# Minibinder mutations against an FPG-type domain-containing protein

The target is an FPG-type domain-containing protein from a Verrucomicrobiota bacterium.

Target sequence (possibly a single domain): MGPDAIEIGLWQFKAIVGNRRGAVKAILLNQQLIAGIGNLYADEILFRARMHPATEAASLTDADLRRLFRATRYVLGKAIALKTDFNRFPKSWLLTHRGKRGRCPRCGGALKSVTIGGRTSWFCTHCQKQAS

Starting binder: DPDEEDVRDLREFFRTALSTALEYPPNPAARIRYVRAMMKIVQPDADPDDPLDRRLDELKRELLREAERIILQ

Predicted starting complex, target first:
Amino acid sequence: MGPDAIEIGLWQFKAIVGNRRGAVKAILLNQQLIAGIGNLYADEILFRARMHPATEAASLTDADLRRLFRATRYVLGKAIALKTDFNRFPKSWLLTHRGKRGRCPRCGGALKSVTIGGRTSWFCTHCQKQAS
Amino acid sequence: DPDEEDVRDLREFFRTALSTALEYPPNPAARIRYVRAMMKIVQPDADPDDPLDRRLDELKRELLREAERIILQ
Repeated sequence: MGPDAIEIGLWQFKAIVGNRRGAVKAILLNQQLIAGIGNLYADEILFRARMHPATEAASLTDADLRRLFRATRYVLGKAIALKTDFNRFPKSWLLTHRGKRGRCPRCGGALKSVTIGGRTSWFCTHCQKQAS
Repeated sequence: DPDEEDVRDLREFFRTALSTALEYPPNPAARIRYVRAMMKIVQPDADPDDPLDRRLDELKRELLREAERIILQ
């Protein structure tokens, strides 16, 4: 079991996630690397960070890692503050819009799914572009 | 502006944390401790080399002073 996502600082987060091979979402979901991030919240974190779930973690810059860290702490902190009651979550989050019929709460575009680490990942193709 | 989005979100998070603290038993010290802990979760100690992080940390301190004023009055 890795360290808990809400207890580690930026430097430890960068050490765990940065320069690692593999899809960024797979790393966030790996409880042996960092604990406490489930599938729904991983999608929310990546939506907030504007990162495609299949983004290669080794390609993340320092600025990318800082943005991802801030998104991680915000999403998990908000979930704790709202006692994981999905009815209380803002409509600006991806969470309630996930699914085939869902629309991106930021840009109105269609949401797409892909399988990462054996889990269904929902994301906005406009807001969360893969790097070329 | 991405930086303004983060500033707005920290303020919104503060309002959520404070509202939640006020729903629980009226112990001022416990309420203040809760809000402080929640703000530390979303804005941990700042990286002094990151201007956005410094700005968010300054805002966090301002908001915590506001929480104390509200809870103790």

Every structure and outcome here reflects how a prediction model sees the interface, and none comes from an experiment.

## 1. D47L

Binder Asp47, in the loop between helices 2 and 3, forms a salt bridge with target Arg66. D47L substitutes a hydrophobic side chain of similar size. The result is a large predicted loss, and the starting design remains the incumbent, the best binder so far. The mutant cannot be placed reliably on the target. Leucine has no charge to offer the arginine, which probably accounts for the loss.

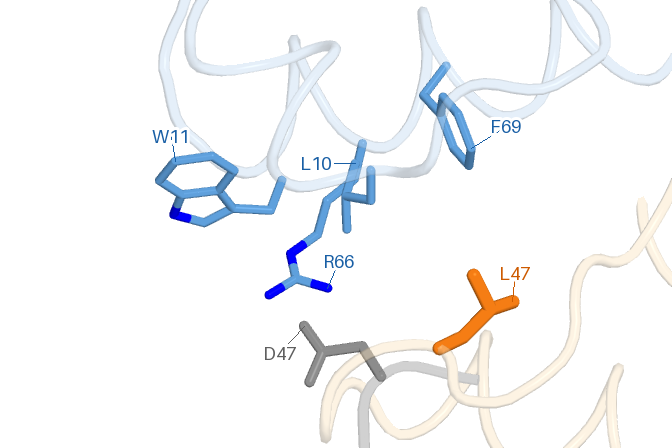
D47L near target Trp11, Arg66 and Phe69, with the old side chain in gray, the new one in orange and target residues in blue. Dashes in these pictures mark polar contacts in a single prediction; a bond that most other predictions lack is treated as absent in the text.

## 2. E12V, Y24T, L52R, D53P

This mutant combines E12V, Y24T, L52R and D53P. Binder Glu12 hydrogen-bonds to target Tyr74 and pairs with Lys78, while binder Tyr24 hydrogen-bonds to target Lys83. On binder helix 3, Leu52 rests against target Arg70 and Asp53 forms a salt bridge with it. Computed binding goes down sharply, leaving no dependable pose. Lost acids, a positive charge beside Arg70 and a proline in a helix are all plausible causes, but they cannot be separated.

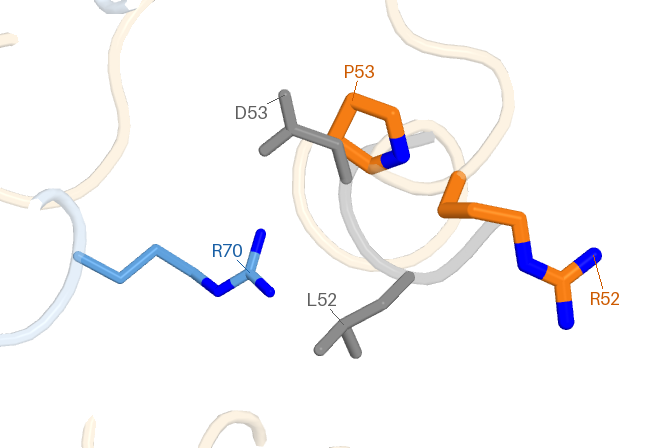
L52R and D53P beside target Arg70, with the mutant overlaid on the incumbent's pose.

## 3. T16Y

Thr16, on binder helix 1, hydrogen-bonds to target Lys78 and touches Leu82. Making it aromatic with T16Y is predicted to diminish binding. The mutant's placement is uncertain, but the ring may be too bulky for a site where threonine supplies both a hydroxyl and a methyl group close to the backbone.

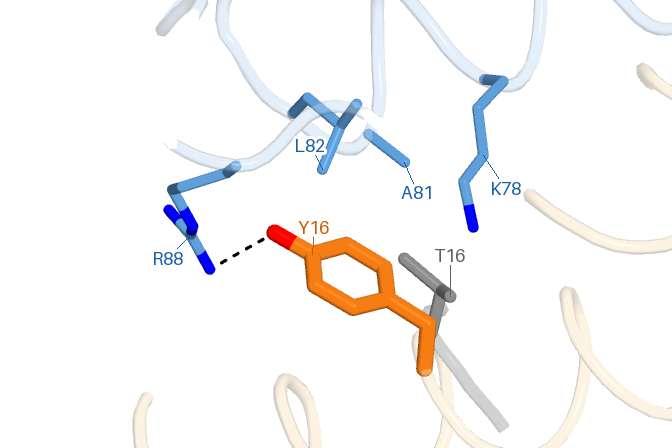
T16Y with target Lys78, Ala81, Leu82 and Arg88.

## 4. I41F

I41F enlarges a residue on binder helix 2 whose side chain lies against target Ile6 and which has a backbone hydrogen bond with target Arg73. The modelled interface deteriorates, and no clear binding arrangement emerges. Both side chains are hydrophobic, so size or shape is the likelier problem.

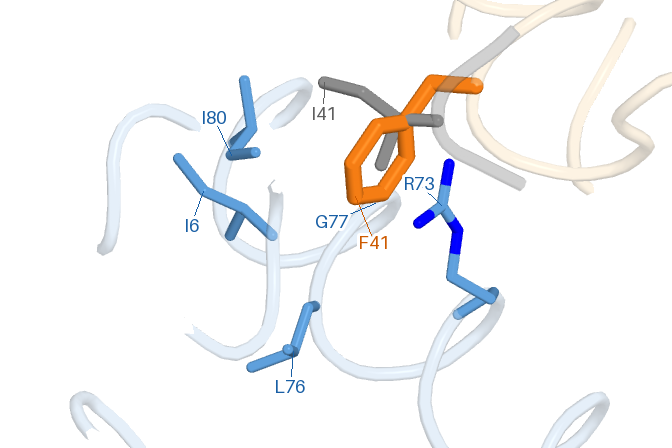
I41F among target Ile6, Arg73, Leu76, Gly77 and Ile80.

## 5. D50I

Binder loop residue Asp50 lies against target Arg66 and forms salt bridges with it and Arg70. With D50I, computed binding drops steeply, and the binder's position becomes uncertain. The likely reason is that a hydrocarbon side chain leaves these neighboring arginines without their shared counter-charge.

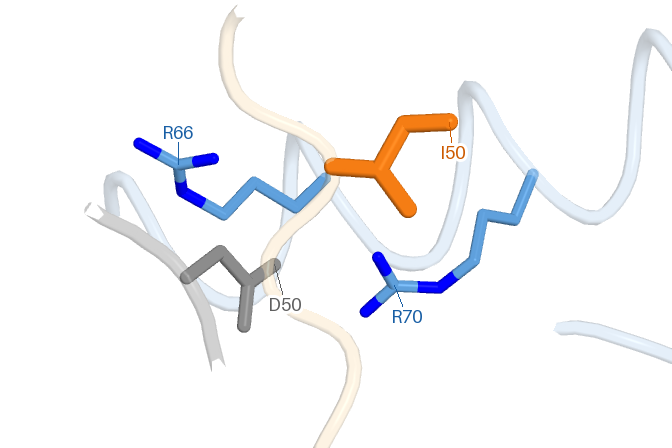
D50I near target Arg66 and Arg70, with the mutant superimposed on the incumbent's pose.

## 6. E5D, Y24R, D47E, L52N

E5D and D47E change the lengths of the binder acids paired with target Arg50 and Arg66, respectively. Y24R replaces the hydrogen-bond partner of target Lys83, and L52N makes the residue against target Arg70 polar. Together they bring a large predicted loss, with no trustworthy pose. Repulsion between the new arginine and Lys83 is one possible cause, though any of the other mutations could contribute.

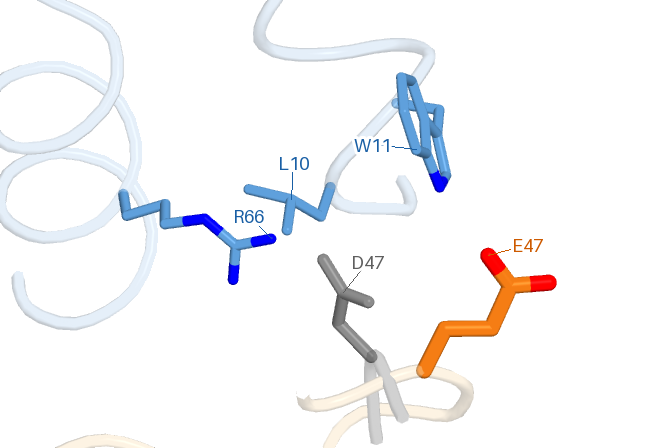
D47E with target Leu10, Trp11 and Arg66.

## 7. F13W, E23D, I41A, D47W

F13W enlarges a helix 1 ring that lies across target Tyr74, Gly77, Lys78 and Ala81. E23D shortens an acid that only grazes target Lys83 and Arg88, I41A trims the side chain against target Ile6, and D47W replaces a partner of target Arg66. The modelled interface deteriorates severely, and the new contacts cannot be read with confidence. Removing the charge at position 47 echoes mutant 1, but crowding at 13 or a gap at 41 may also matter.

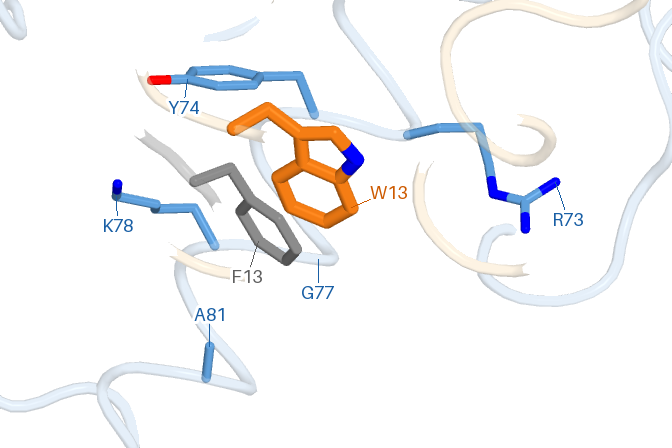
F13W beside target Tyr74, Gly77, Lys78 and Ala81.

## 8. L52Y

L52Y puts an aromatic ring where binder Leu52 meets target Arg70. Computed binding is essentially unchanged, so the starting design stays the incumbent. Tyr52 leans on target Arg66 instead, and binder Gln43 gains a hydrogen bond to Arg70. Meanwhile, binder Glu5 and Asp50 lose their salt bridges to target Arg50 and Arg70, respectively, and binder Asp9 stops packing against target Arg48. These changes appear to offset each other.

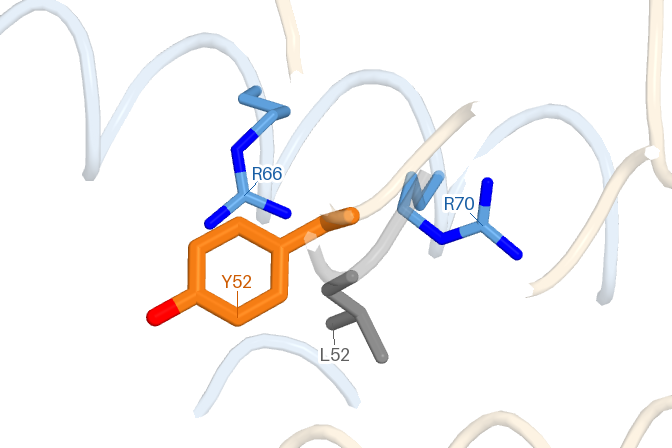
L52Y with target Arg66 and Arg70.

## 9. L22F

Leu22, on binder helix 1, makes no lasting contact with the target. L22F is predicted to boost binding, and this mutant becomes the incumbent. Phe22 makes no lasting contact either, so the contacts do not explain the gain. An indirect effect on the binder's own packing is possible.

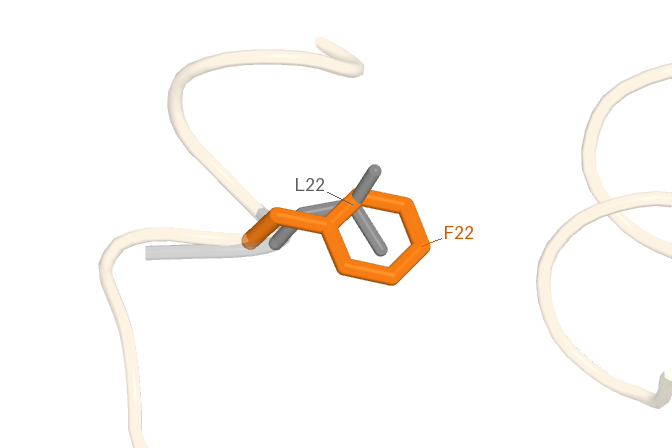
L22F, with no target residue near enough to draw.

## 10. E12D

In the incumbent, binder Glu12 now only brushes target Tyr74 and Lys78. E12D shortens it by a methylene group and keeps the charge. Computed binding goes up, and the mutation is carried forward with L22F. Asp12 hydrogen-bonds to Tyr74 and forms a salt bridge with Lys78, as glutamate does in the starting design. The shorter, less flexible side chain probably holds its carboxylate in place more steadily.

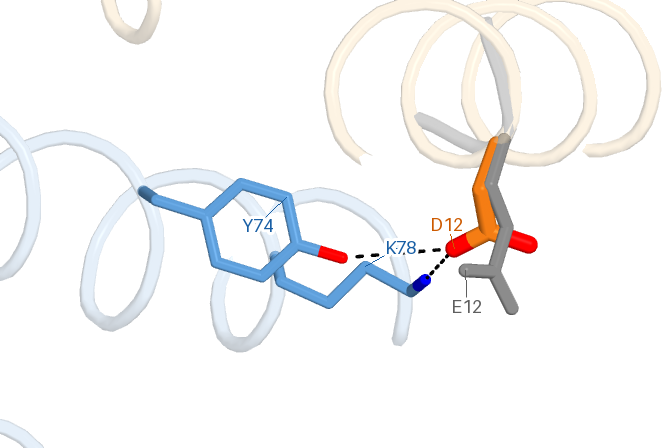
E12D next to target Tyr74 and Lys78.

## 11. E5D

E5D applies the same shortening to binder Glu5, which pairs with target Arg50 from early in helix 1. The outcome is a predicted loss, and the incumbent stands. Asp5 keeps the salt bridge, but binder Asp9 no longer packs against target Arg48. The shorter reach may shift this end of the helix, at least in this sequence background.

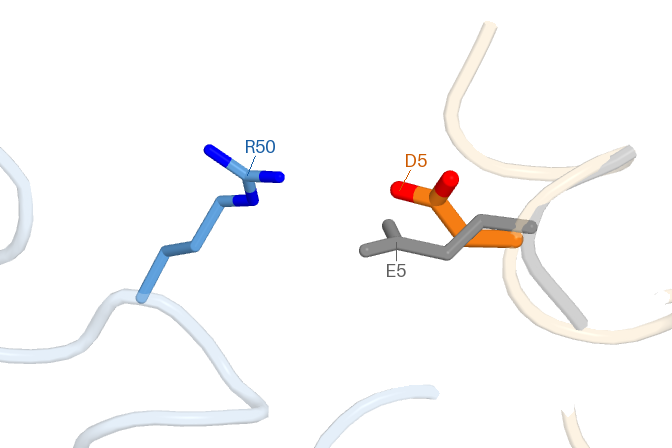
E5D beside target Arg50.

## 12. L10F

L10F enlarges another leucine of binder helix 1 that has no consistent target contact. The modelled interface improves, and the incumbent now carries L10F, E12D and L22F. Phe10 does not engage the target itself. Binder Asp6 gains a salt bridge with target Arg48, while binder Asp12 loses its hydrogen bond to target Tyr74 and binder Phe13 its packing on that ring. The larger side chain may act by changing how helix 1 sits.

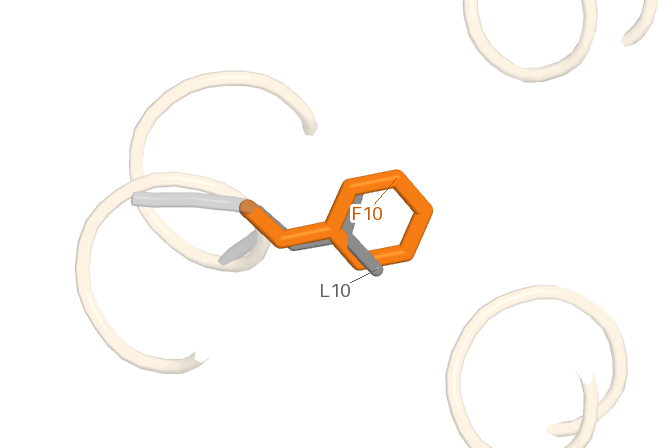
L10F, with no target residue within drawing distance.

## 13. E68D

Glu68, on binder helix 3, has no regular partner on the target. After E68D, computed binding holds about level, and the mutation is not kept. Asp68 finds no partner either, which fits a conservative change outside the interface.

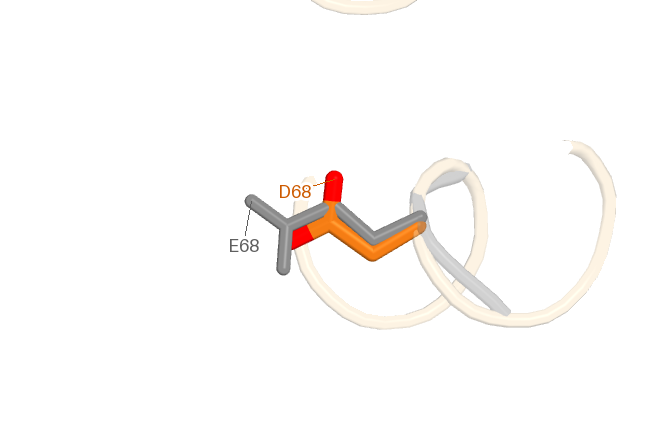
E68D, with no target residue close enough to appear.

## 14. E23A

Binder Glu23, at the end of helix 1, forms salt bridges with target Lys83 and Arg88 in the current incumbent. E23A cuts it back to a methyl group and is predicted to diminish binding greatly. Ala23 has no stable target contact. Binder Tyr24 gains a hydrogen bond to Lys83, but that seems a poor substitute for a negative charge between these basic residues.

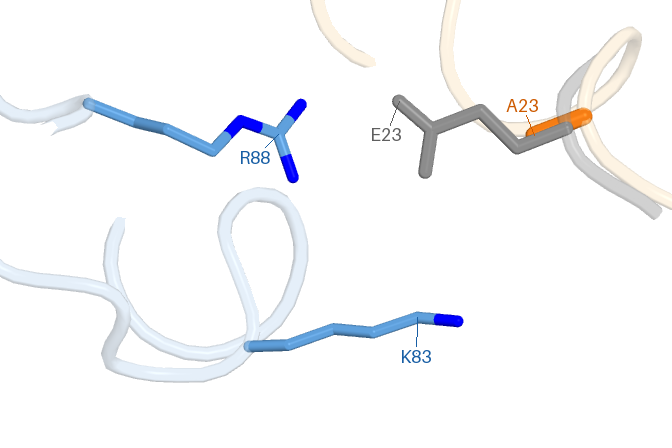
E23A near target Lys83 and Arg88.

## 15. E5D, Y24D, A46P, R65A

E5D again shortens the partner of target Arg50, and Y24D puts an acid in place of the loop tyrosine resting on target Lys83. A46P, in a loop, and R65A, on helix 3, alter binder residues with no persistent target contact. The combination gives a predicted gain, and all four mutations enter the incumbent.

Asp5 still pairs with Arg50, and Asp24 forms a salt bridge with Lys83. Binder Asp6 switches from target Arg48 to Arg70, and binder Asp12 and Phe13 recover their contacts with target Tyr74. Target Ala81 loses its packing with Phe13 and its backbone hydrogen bond with binder Thr20. The new charge pair, a stiffer loop or a more negative binder could each help, but none is tested alone. Since E5D by itself is a predicted loss in mutant 11, it may simply be carried along here.

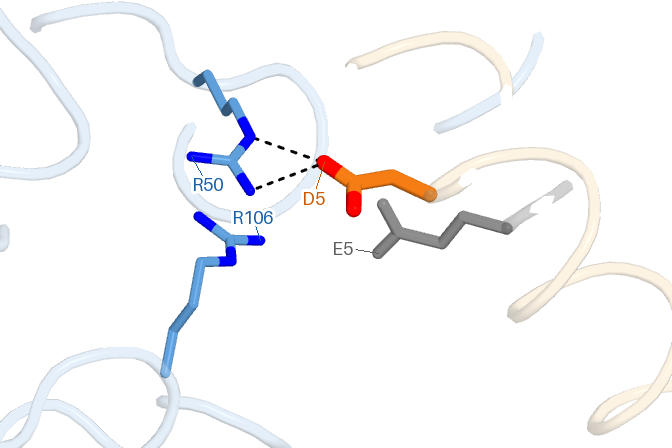
E5D with target Arg50 and Arg106.

## 16. D9K

D9K reverses the charge of binder Asp9, a helix 1 residue that pairs with target Arg48 and lies against Tyr74. Computed binding falls a long way, and the mutant has no well-defined position on the target. Lysine probably turns the attraction to Arg48 into repulsion.

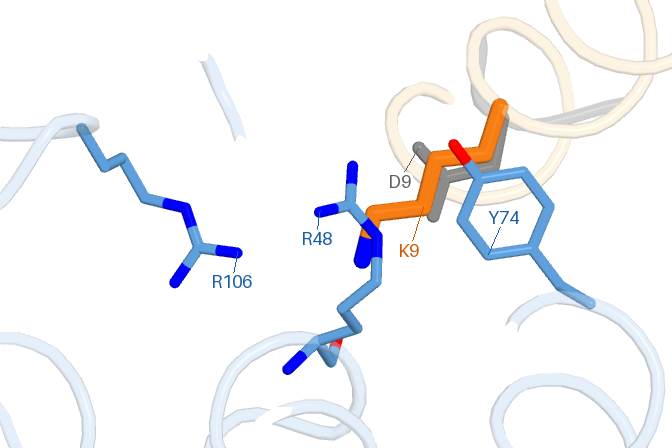
D9K near target Arg48, Tyr74 and Arg106, with the mutant overlaid on the incumbent's pose.

## 17. E23R

E23R reverses the charge of binder Glu23, the salt-bridge partner of target Lys83 and Arg88. The modelled interface deteriorates. Arg23 sits close to the like-charged Arg88, and together with E23A this suggests that the site needs an acid. The contacts do not explain why arginine costs less than alanine, although the incumbent now has Asp24 to pair with Lys83.

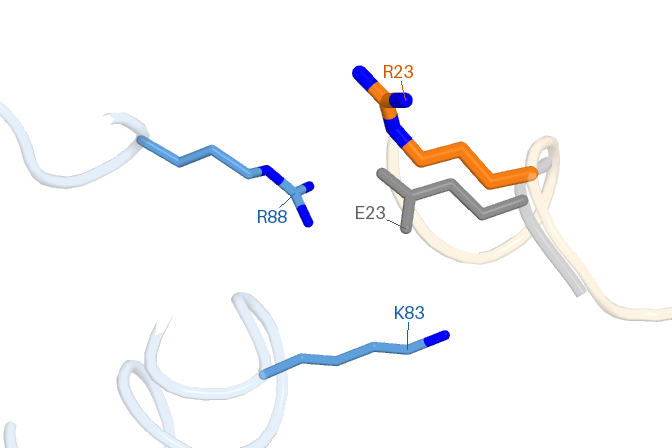
E23R beside target Lys83 and Arg88.

## 18. D5G, V42I, D50E, L52M

D5G removes the binder acid paired with target Arg50, and V42I enlarges a helix 2 residue touching target Tyr74. D50E lengthens the acid shared by target Arg66 and Arg70, while L52M changes the side chain resting on Arg70. The predicted loss is large, and the incumbent is retained. Ile42 and Met52 keep their predecessors' packing partners. Gly5 loses hold of Arg50, however, and Glu50 keeps Arg66 but not Arg70. The missing salt bridges are likely contributors, and glycine may also loosen helix 1, but no single mutation can be blamed.

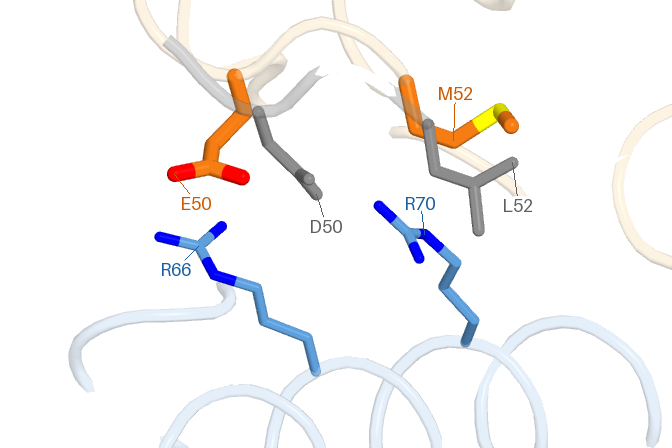
D50E and L52M with target Arg66 and Arg70.

## The best design

Mutant 15 is the best overall, carrying E5D, L10F, E12D, L22F, Y24D, A46P and R65A. It shows a large predicted gain over the starting design, and its interface is modelled with confidence.

Final binder: DPDEDDVRDFRDFFRTALSTAFEDPPNPAARIRYVRAMMKIVQPDPDPDDPLDRRLDELKRELLAEAERIILQ

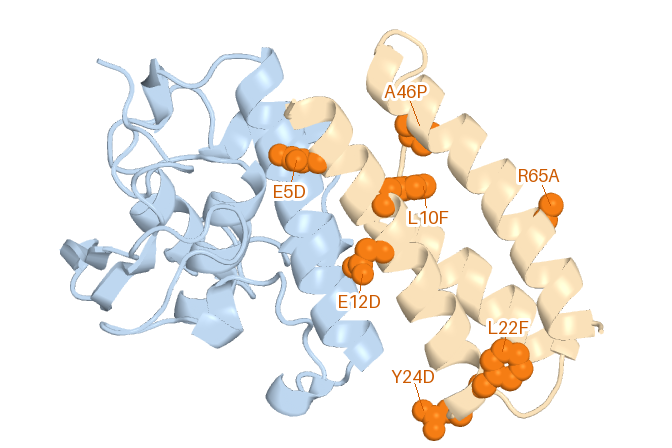
The whole final complex, with the target in pale blue, the binder in pale orange and side chains that differ from the start as orange spheres.

## What this target wants from a binder

The predictions favor an acidic binder face matched to the target's arginines and lysines. Along helix 1 and the following loop, that means acids at binder position 5 for target Arg50, 6 for Arg70, 9 for Arg48, 12 for Lys78, 23 for Lys83 and Arg88, and 24 for Lys83. Binder Asp47, Asp50 and Asp53 serve the patch formed by target Arg66 and Arg70. Single mutations give the strongest support for acids at 9, 23, 47 and 50. The preferred length depends on the site: tested alone, aspartate is favored at 12 and glutamate at 5.

The favored design also keeps close packing, with binder Phe13 and Val42 on target Tyr74, Thr16 on target Leu82, Met38 on target Ala81, Ile41 on target Ile6, and Pro44 on target Phe69 and Arg73. Position 52 accepts leucine or tyrosine. Phenylalanine at 10 and 22 raises computed binding, apparently indirectly.

The predictions argue against removing or reversing the key negative charges, and against replacing Thr16 or Ile41 with bulky aromatic residues.